A helical glutamine, reached by both CDR2 and CDR3 of the starting nanobody, lay at the heart of this site on the bifunctional protein PyrR from Betaproteobacteria. All structures and binding outcomes described here were computed, and none was measured.

Target sequence: MNLPNAENLIESLKNKINEMIDENTVLIGVQRGGELILQKILPSLGSAVATGSIDTSFYRDDFSSRGLKIKNKPSKIDTEINGKHIILIDDVFSSGRTVRAAMNEIFDYGRPDKITLAVLIDRNEQELPISPQICIEKISLSKNQHLELVLDENKKFTFQLKESHV

Starting nanobody: DVQLVESGGGSVQAGGSLRLSCAASGRTSYLLVMAWFRQAPGKEREFVVAINLISESASYADSVKGRFTISVDNAKDTVYLQMNSLKPEDTAVYYCAALESFEVNEEEIKYWGLGTQVTVSS

This is the structural model for those sequences.
Amino acid sequence: MNLPNAENLIESLKNKINEMIDENTVLIGVQRGGELILQKILPSLGSAVATGSIDTSFYRDDFSSRGLKIKNKPSKIDTEINGKHIILIDDVFSSGRTVRAAMNEIFDYGRPDKITLAVLIDRNEQELPISPQICIEKISLSKNQHLELVLDENKKFTFQLKESHV
Amino acid sequence: DVQLVESGGGSVQAGGSLRLSCAASGRTSYLLVMAWFRQAPGKEREFVVAINLISESASYADSVKGRFTISVDNAKDTVYLQMNSLKPEDTAVYYCAALESFEVNEEEIKYWGLGTQVTVSS
């Protein structure tokens, strides 16, 4: 199976986001993949766009002991949320549970007018009535396969496909 | 698992320039920010500059803005600090730091270099 080119997908996502941002927009990345994408595209979107990040580590699928992994940073939303259009960015959409947790946290900060979910990849494995409004590519994977957005040694984005044993 | 090695320190007269380098090795793919701190004799260590390795955007302490410029060569895992218009108050040991987060919190930094001395004479 050939995985899509992560850099190309990020460029496509940037272009779609750039078409919809204005003074009322706040970009929020879900840690880590979404936050990494946000940091990559932000210089091309202009310095006036408010940003934030959300930690949903409690709900993440994790192959390793938590004691040996890099911890996510606490959520950071230092800007007004009330009445805003939130573009919530993540790398891979699967069950919807991570996104549901992120939306719950957004509403703890205030009452946005709209939340748009933007992802690179939709696995079409929703377990909740949630789907991305922006999705660059849909990929069918087997349920023991896990797709992760990572950085290589040159800070280029790639996908890693890992298999769990059932 | 990450090693940081500084170089390029030395002595220079006020108004001169120096270029520091910090090369990272080991498990560098997780690094998101690299930074410079400095410590003058008898003073606390202070922030100088940080660079976001993803966006390549930099944030400078007010005391060095316009005089110092940071850049990165991600292919070599190396950051460079060009220091121009140096002043005697820039005299310090300069430490490279690396972070696996985008926020620079000195107390949470676990990857530090050994430091390189910069001396600016009047």

Numbering ran sequentially along each chain, without an antibody scheme. The glutamine, target Q39, lay among helical residues R32, E35, L36, K40 and P43. Target strands contributed L151, K155 and F157, and loops contributed K73 and K76. Each round made replacements in the incumbent, the best nanobody so far.

## Round 1

The replacements were T to P at position 28, I to L at position 54 and E to F at position 108. In CDR1, T28 had made a backbone hydrogen bond to target K155. In CDR2, I54 had rested against target Q39, K40, L151 and F157, while E108 in CDR3 had no stable partner.

The model indicated greatly impaired binding, and the starting design remained the incumbent. No reliable pose emerged. Proline may have distorted CDR1, or leucine's different branching may have fitted poorly.

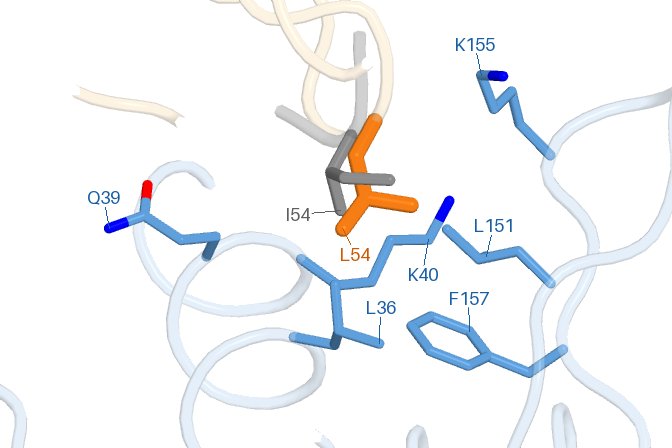
I to L at position 54 near target Q39, K40, L151 and F157, with the old side chain gray, the new one orange and target residues blue. In every panel, a dashed line is a polar contact in that particular model; some don't hold up in repeat predictions, and the text doesn't count them.

## Round 2

CDR2 received N to Y at position 52, I to W at position 54 and S to F at position 57. N52 had hydrogen-bonded to target Q39, I54 had bridged helix and strand, and S57 had grazed target P43.

The set was predicted to be strongly unfavorable and was dropped. The nanobody could not be placed with confidence, possibly because the aromatic rings crowded the helix.

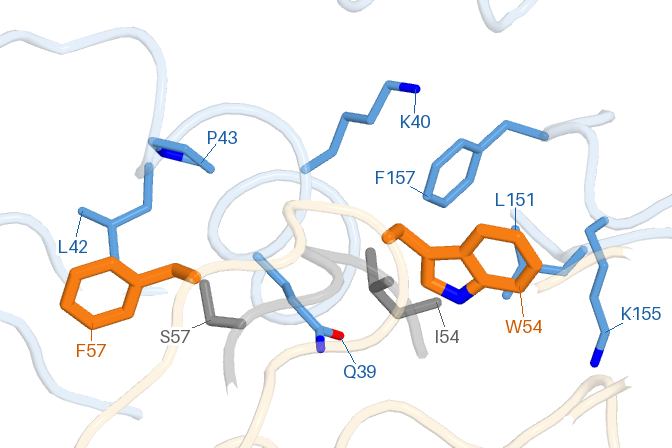
I to W at position 54 and S to F at position 57, near target Q39, K40, P43 and F157.

## Round 3

This round combined S to I at position 29, S to V at position 57 and F to T at position 102. The serines had brushed target K155 and P43, respectively. F102 in CDR3 had lain across target E35, L36 and Q39.

Predicted binding deteriorated sharply, leaving the incumbent in place. The pose was unresolved. Threonine could cover little of the surface that the ring had covered, a plausible cause.

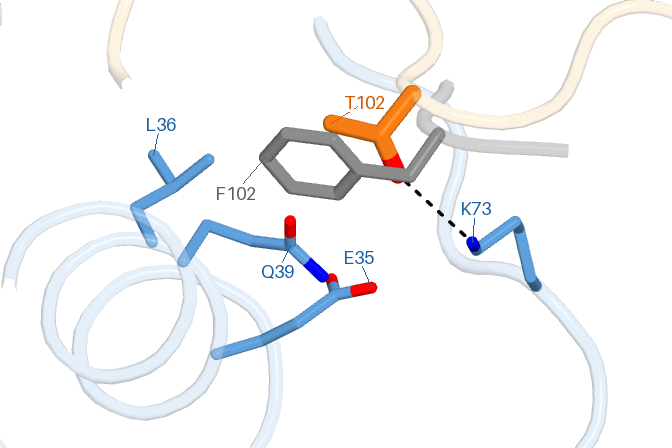
F to T at position 102, near target E35, L36 and Q39.

## Round 4

The replacements were L to D at position 53, S to L at position 55 and S to D at position 101. The original residues had leaned on target K155, P43 and K73, respectively.

Modelling gave severely impaired binding, and the variant was discarded. It had no dependable pose. Although aspartate can pair with lysine, these lysines may have served mainly as packing surfaces through their aliphatic stems. Leucine may also have been too large at 55.

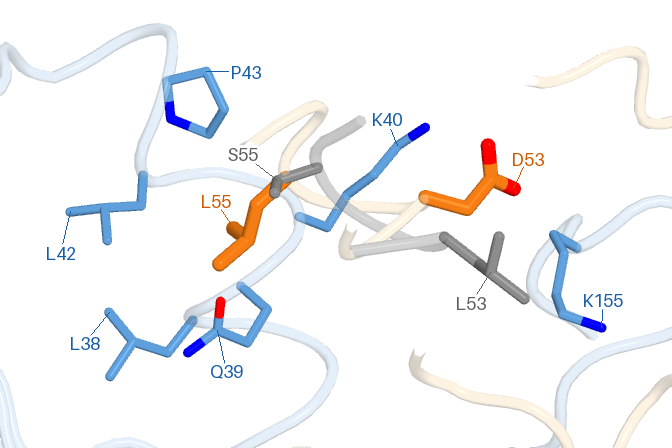
S to L at position 55 and L to D at position 53, overlaid on the earlier pose near target Q39, P43 and K155.

## Round 5

CDR3 received F to N at position 102 and E to Y at position 103. F102 had covered the target helix, and E103 had packed against target K76 and formed a salt bridge with it.

The pair was computed to be highly unfavorable and was not retained. No trustworthy complex resulted, perhaps because a hydrophobic contact and a complementary charge were removed together.

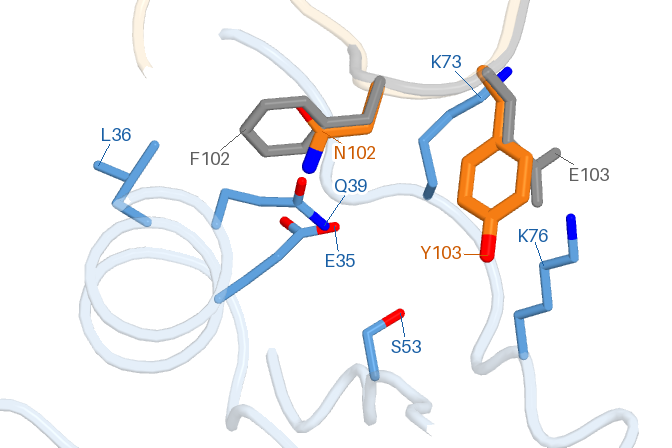
F to N at position 102 and E to Y at position 103, overlaid on the earlier pose near target E35, L36, Q39 and K76.

## Round 6

This round combined Y to N at position 30, I to V at position 54 and S to G at position 55. Y30 in CDR1 had grazed target I70. I54 had contacted target Q39, K40, L151 and F157, and S55 had rested on target P43.

Predicted binding improved, and this variant became the incumbent. N30 lightly touched target K155, V54 packed against target K40 and F157, and G55 skimmed target Q39, K40 and P43. Smaller residues may have let CDR2 settle more comfortably, although no replacement could be credited alone.

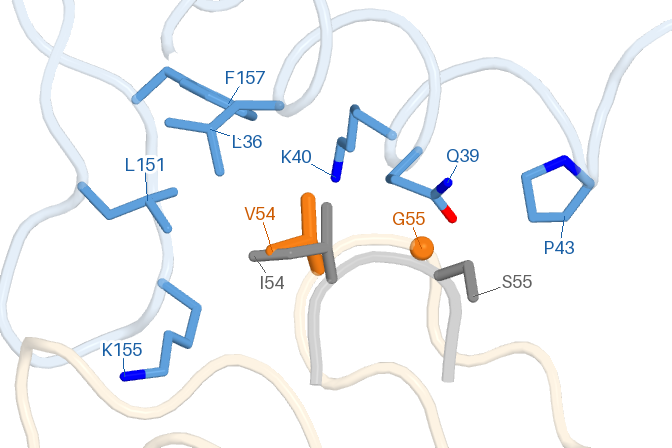
I to V at position 54 and S to G at position 55, near target Q39, K40, P43 and F157.

## Round 7

The replacements were N to Y at position 30 and N to T at position 52. N30 had brushed target K155, and N52 had hydrogen-bonded to target Q39.

The model reported much weaker binding, so both asparagines stayed. The pose was uncertain. Because the starting design had docked with Y30, suspicion fell more on threonine, which may have been unable to reach target Q39.

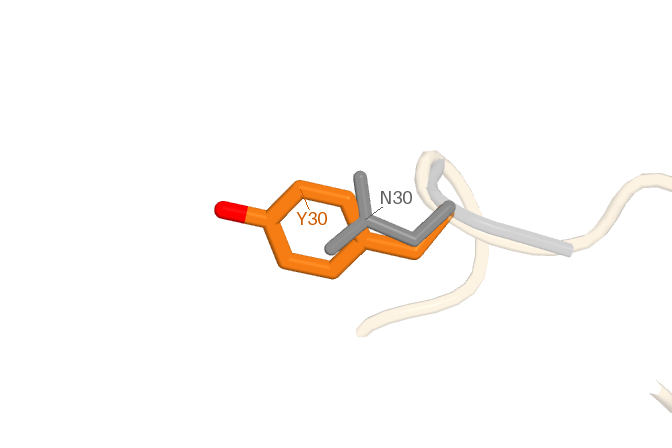
N to Y at position 30, overlaid on the earlier pose, with no target residue close enough to be drawn.

## Round 8

This variant carried N to Q at position 30, N to L at position 52 and E to Q at position 108. The asparagines had contacted target K155 and Q39, respectively. In this incumbent, E108 formed a salt bridge with target K73.

The prediction was strongly unfavorable, and the incumbent stood. No credible placement was found. Leucine resembles asparagine in size but lacks its amide, so the hydrogen bond to target Q39 was a likely casualty.

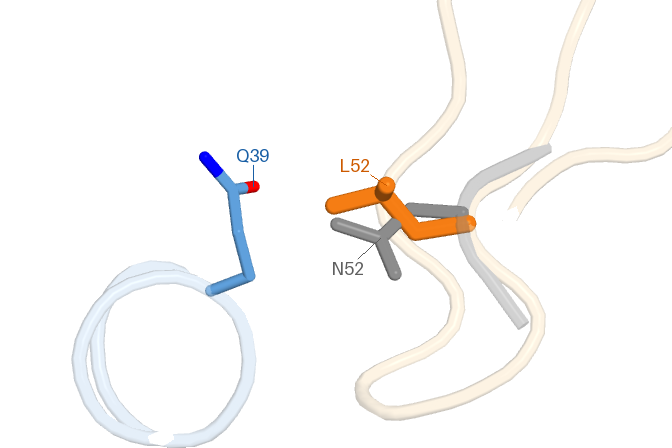
N to L at position 52, overlaid on the earlier pose near target Q39.

## Round 9

The replacements were N to G at position 52, G to F at position 55 and F to M at position 102. All had adjoined target Q39: N52 through a hydrogen bond, G55 glancingly and F102 by packing.

Computed binding deteriorated steeply, and the set was rejected. The complex was poorly defined. The loss of the amide, added bulk at 55 or the exchange of a flat ring for a flexible chain could each have contributed.

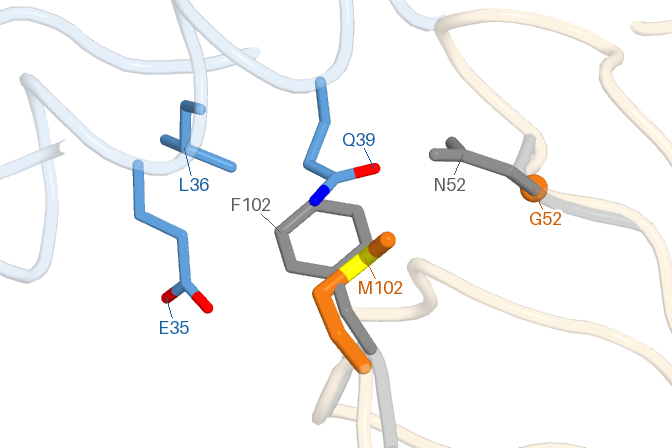
F to M at position 102 and N to G at position 52, overlaid on the earlier pose near target E35, L36 and Q39.

## Round 10

This round combined L to F at position 53, V to L at position 54 and E to R at position 108. L53 had rested on target K155, V54 had rested on target K40 and F157, and E108 had paired with target K73.

Modelled binding was greatly impaired, and nothing was carried forward. No firm pose was obtained. As in round 1, position 54 may have preferred a β-branched residue, and arginine could have been repelled by target K73.

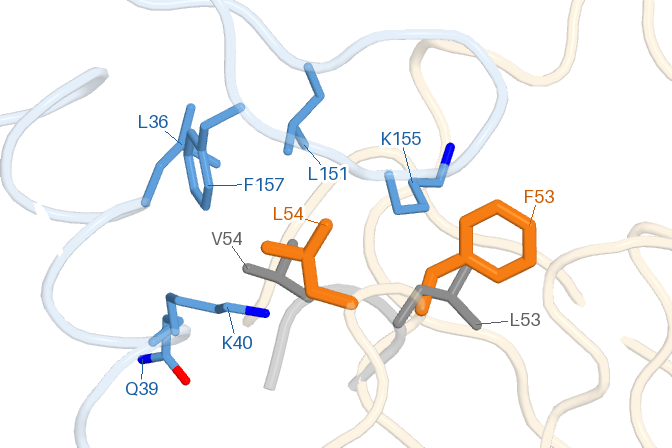
V to L at position 54 and L to F at position 53, overlaid on the earlier pose near target K40, K155 and F157.

## Round 11

The replacements were L to I at position 31, V to Y at position 54 and E to D at position 108. The backbone of L31 in CDR1 had hydrogen-bonded to target K155. V54 had contacted target K40 and F157, and E108 had paired with target K73.

The combination was predicted to be very unfavorable and was set aside. Docking was indeterminate. Tyrosine, like tryptophan earlier, may have overfilled the space at 54.

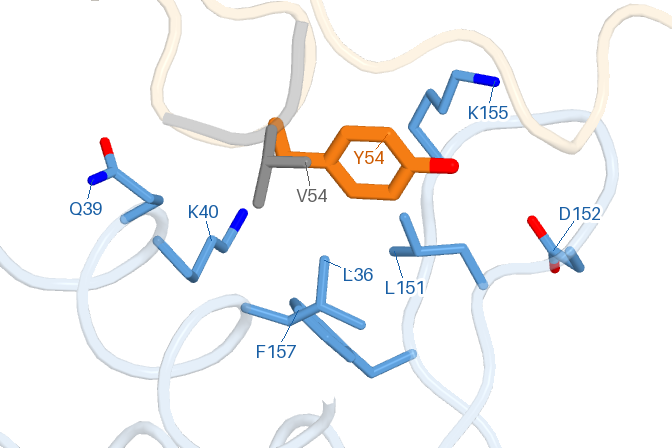
V to Y at position 54, overlaid on the earlier pose near target Q39, K40, L151 and F157.

## Round 12

This variant carried N to H at position 52, G to Y at position 55 and F to S at position 102. N52 had bonded to target Q39, G55 had skimmed the same helix, and F102 had covered target E35, L36 and Q39.

Predicted binding fell markedly, and the incumbent was kept. No convincing pose appeared. Rings may have crowded CDR2 while serine left the helix exposed beneath CDR3.

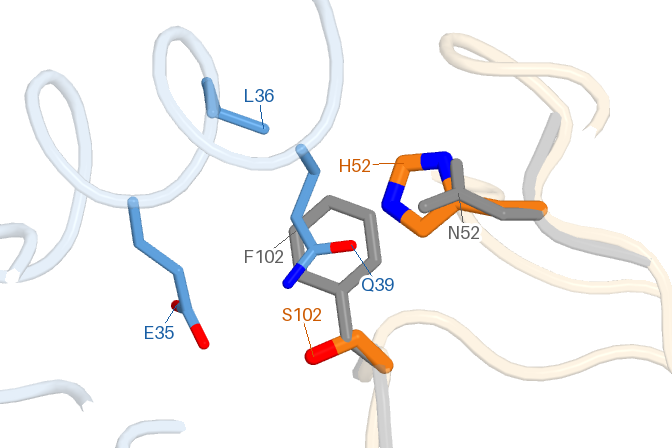
F to S at position 102 and N to H at position 52, overlaid on the earlier pose near target E35, L36 and Q39.

## Round 13

The replacements were L to N at position 32 and N to G at position 52. L32 in CDR1 had lightly touched target L36 and L151, and N52 had bonded to target Q39.

The model indicated far poorer binding, and neither was adopted. The nanobody's position remained unclear. Asparagine probably suited the target leucines poorly, and glycine offered no side-chain hydrogen bond.

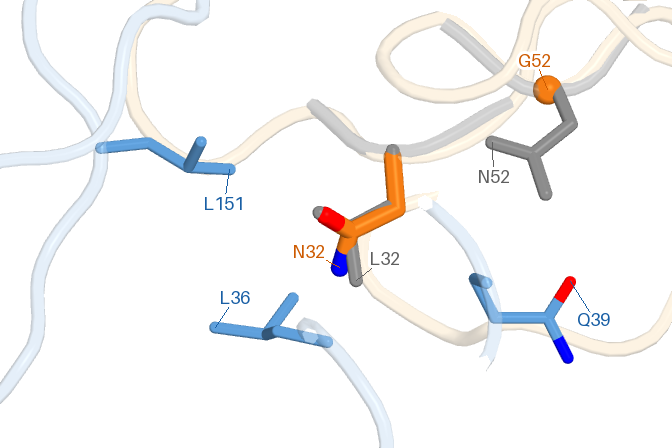
N to G at position 52 and L to N at position 32, overlaid on the earlier pose near target L36, Q39 and L151.

## Round 14

This round paired L to I at position 31 with S to T at position 57. L31 had made a backbone hydrogen bond to target K155, and S57 by then rested on target P43.

The pair was predicted to be favorable and gave a new incumbent. I31 and T57 kept those contacts, and V54 gained packing against target Q39. The β-branched side chains may have steadied the loops, though their effects were not separated. The result also suggested that I31 had not been the main liability in round 11.

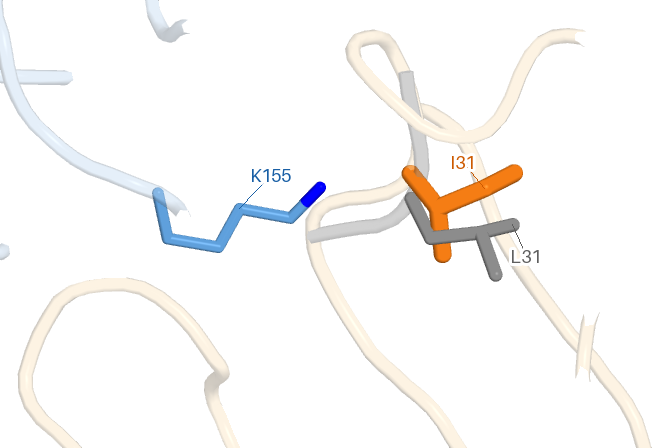
L to I at position 31, near target K155.

## Round 15

The replacements were L to I at position 32, N to D at position 52 and G to D at position 55. L32 had packed against target L36, N52 had bonded to target Q39, and G55 had grazed target Q39 and P43.

Computed binding deteriorated greatly, so the round 14 design stayed. No reliable complex was obtained. Aspartate lacks asparagine's hydrogen-bond donor, and burying charges against the helix may have been costly.

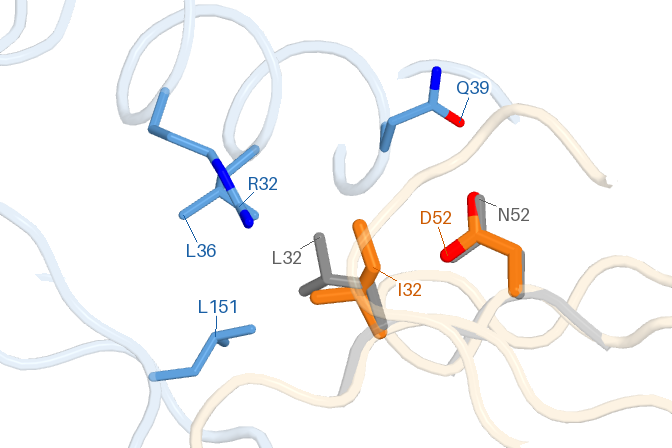
L to I at position 32 and N to D at position 52, overlaid on the earlier pose near target L36, Q39 and L151.

## Round 16

This variant carried S to Q at position 29, S to V at position 101 and E to N at position 108. S29 had brushed target L151, D152, E153 and K155, and S101 had only grazed target K73. E108 no longer had a stable partner.

The model indicated improved binding, and the variant became the incumbent. V101 packed against target K73, Q29 lightly touched target L151, D152 and K155, and N108 made no lasting contact. Valine may have suited the lysine's aliphatic stem better than serine or aspartate, but it was not tested alone.

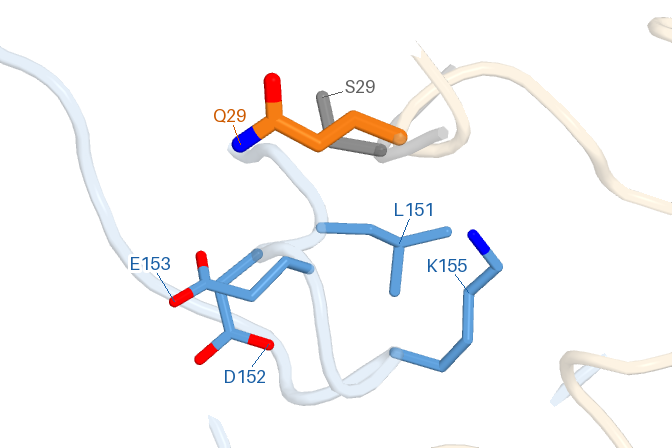
S to Q at position 29, near target L151, D152, E153 and K155.

## The resulting design

The round 16 design, which accumulated the replacements of rounds 6, 14 and 16, was the best overall. Its predicted binding far exceeded that of the start, with moderate confidence in the interface.

Final nanobody: DVQLVESGGGSVQAGGSLRLSCAASGRTQNILVMAWFRQAPGKEREFVVAINLVGETASYADSVKGRFTISVDNAKDTVYLQMNSLKPEDTAVYYCAALEVFEVNEENIKYWGLGTQVTVSS

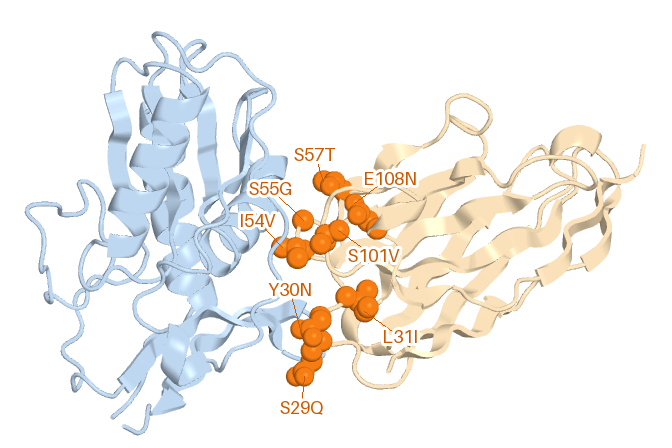
The final complex, with the target pale blue, the nanobody pale orange and side chains that differ from the start as orange spheres.

Because replacements always came in groups, preferences at single positions remained inferences. At the target helix, the predictions favored a nanobody with an amide, N52, bonded to target Q39, and an aromatic ring, F102, over target E35, L36 and Q39. Every variant that altered either fared much worse. They also favored compact residues nearby: β-branched V54 against target Q39, K40 and F157, glycine at 55, and T57 on target P43. Nanobody L32 added hydrophobic contact with target L36.

Around this core, target K155 took backbone hydrogen bonds from nanobody T28 and I31 and packing from L53 and framework N74. The backbone of nanobody E100 bonded to target R32, while V101 and E103 lay against target K73 and K76, respectively. The favored design thus met these lysines largely through packing and backbone bonds, and needed no acid at 108. The predictions argued against aromatic bulk or added acidic residues in CDR2, leucine at 54, and any loss of the amide at 52 or the ring at 102.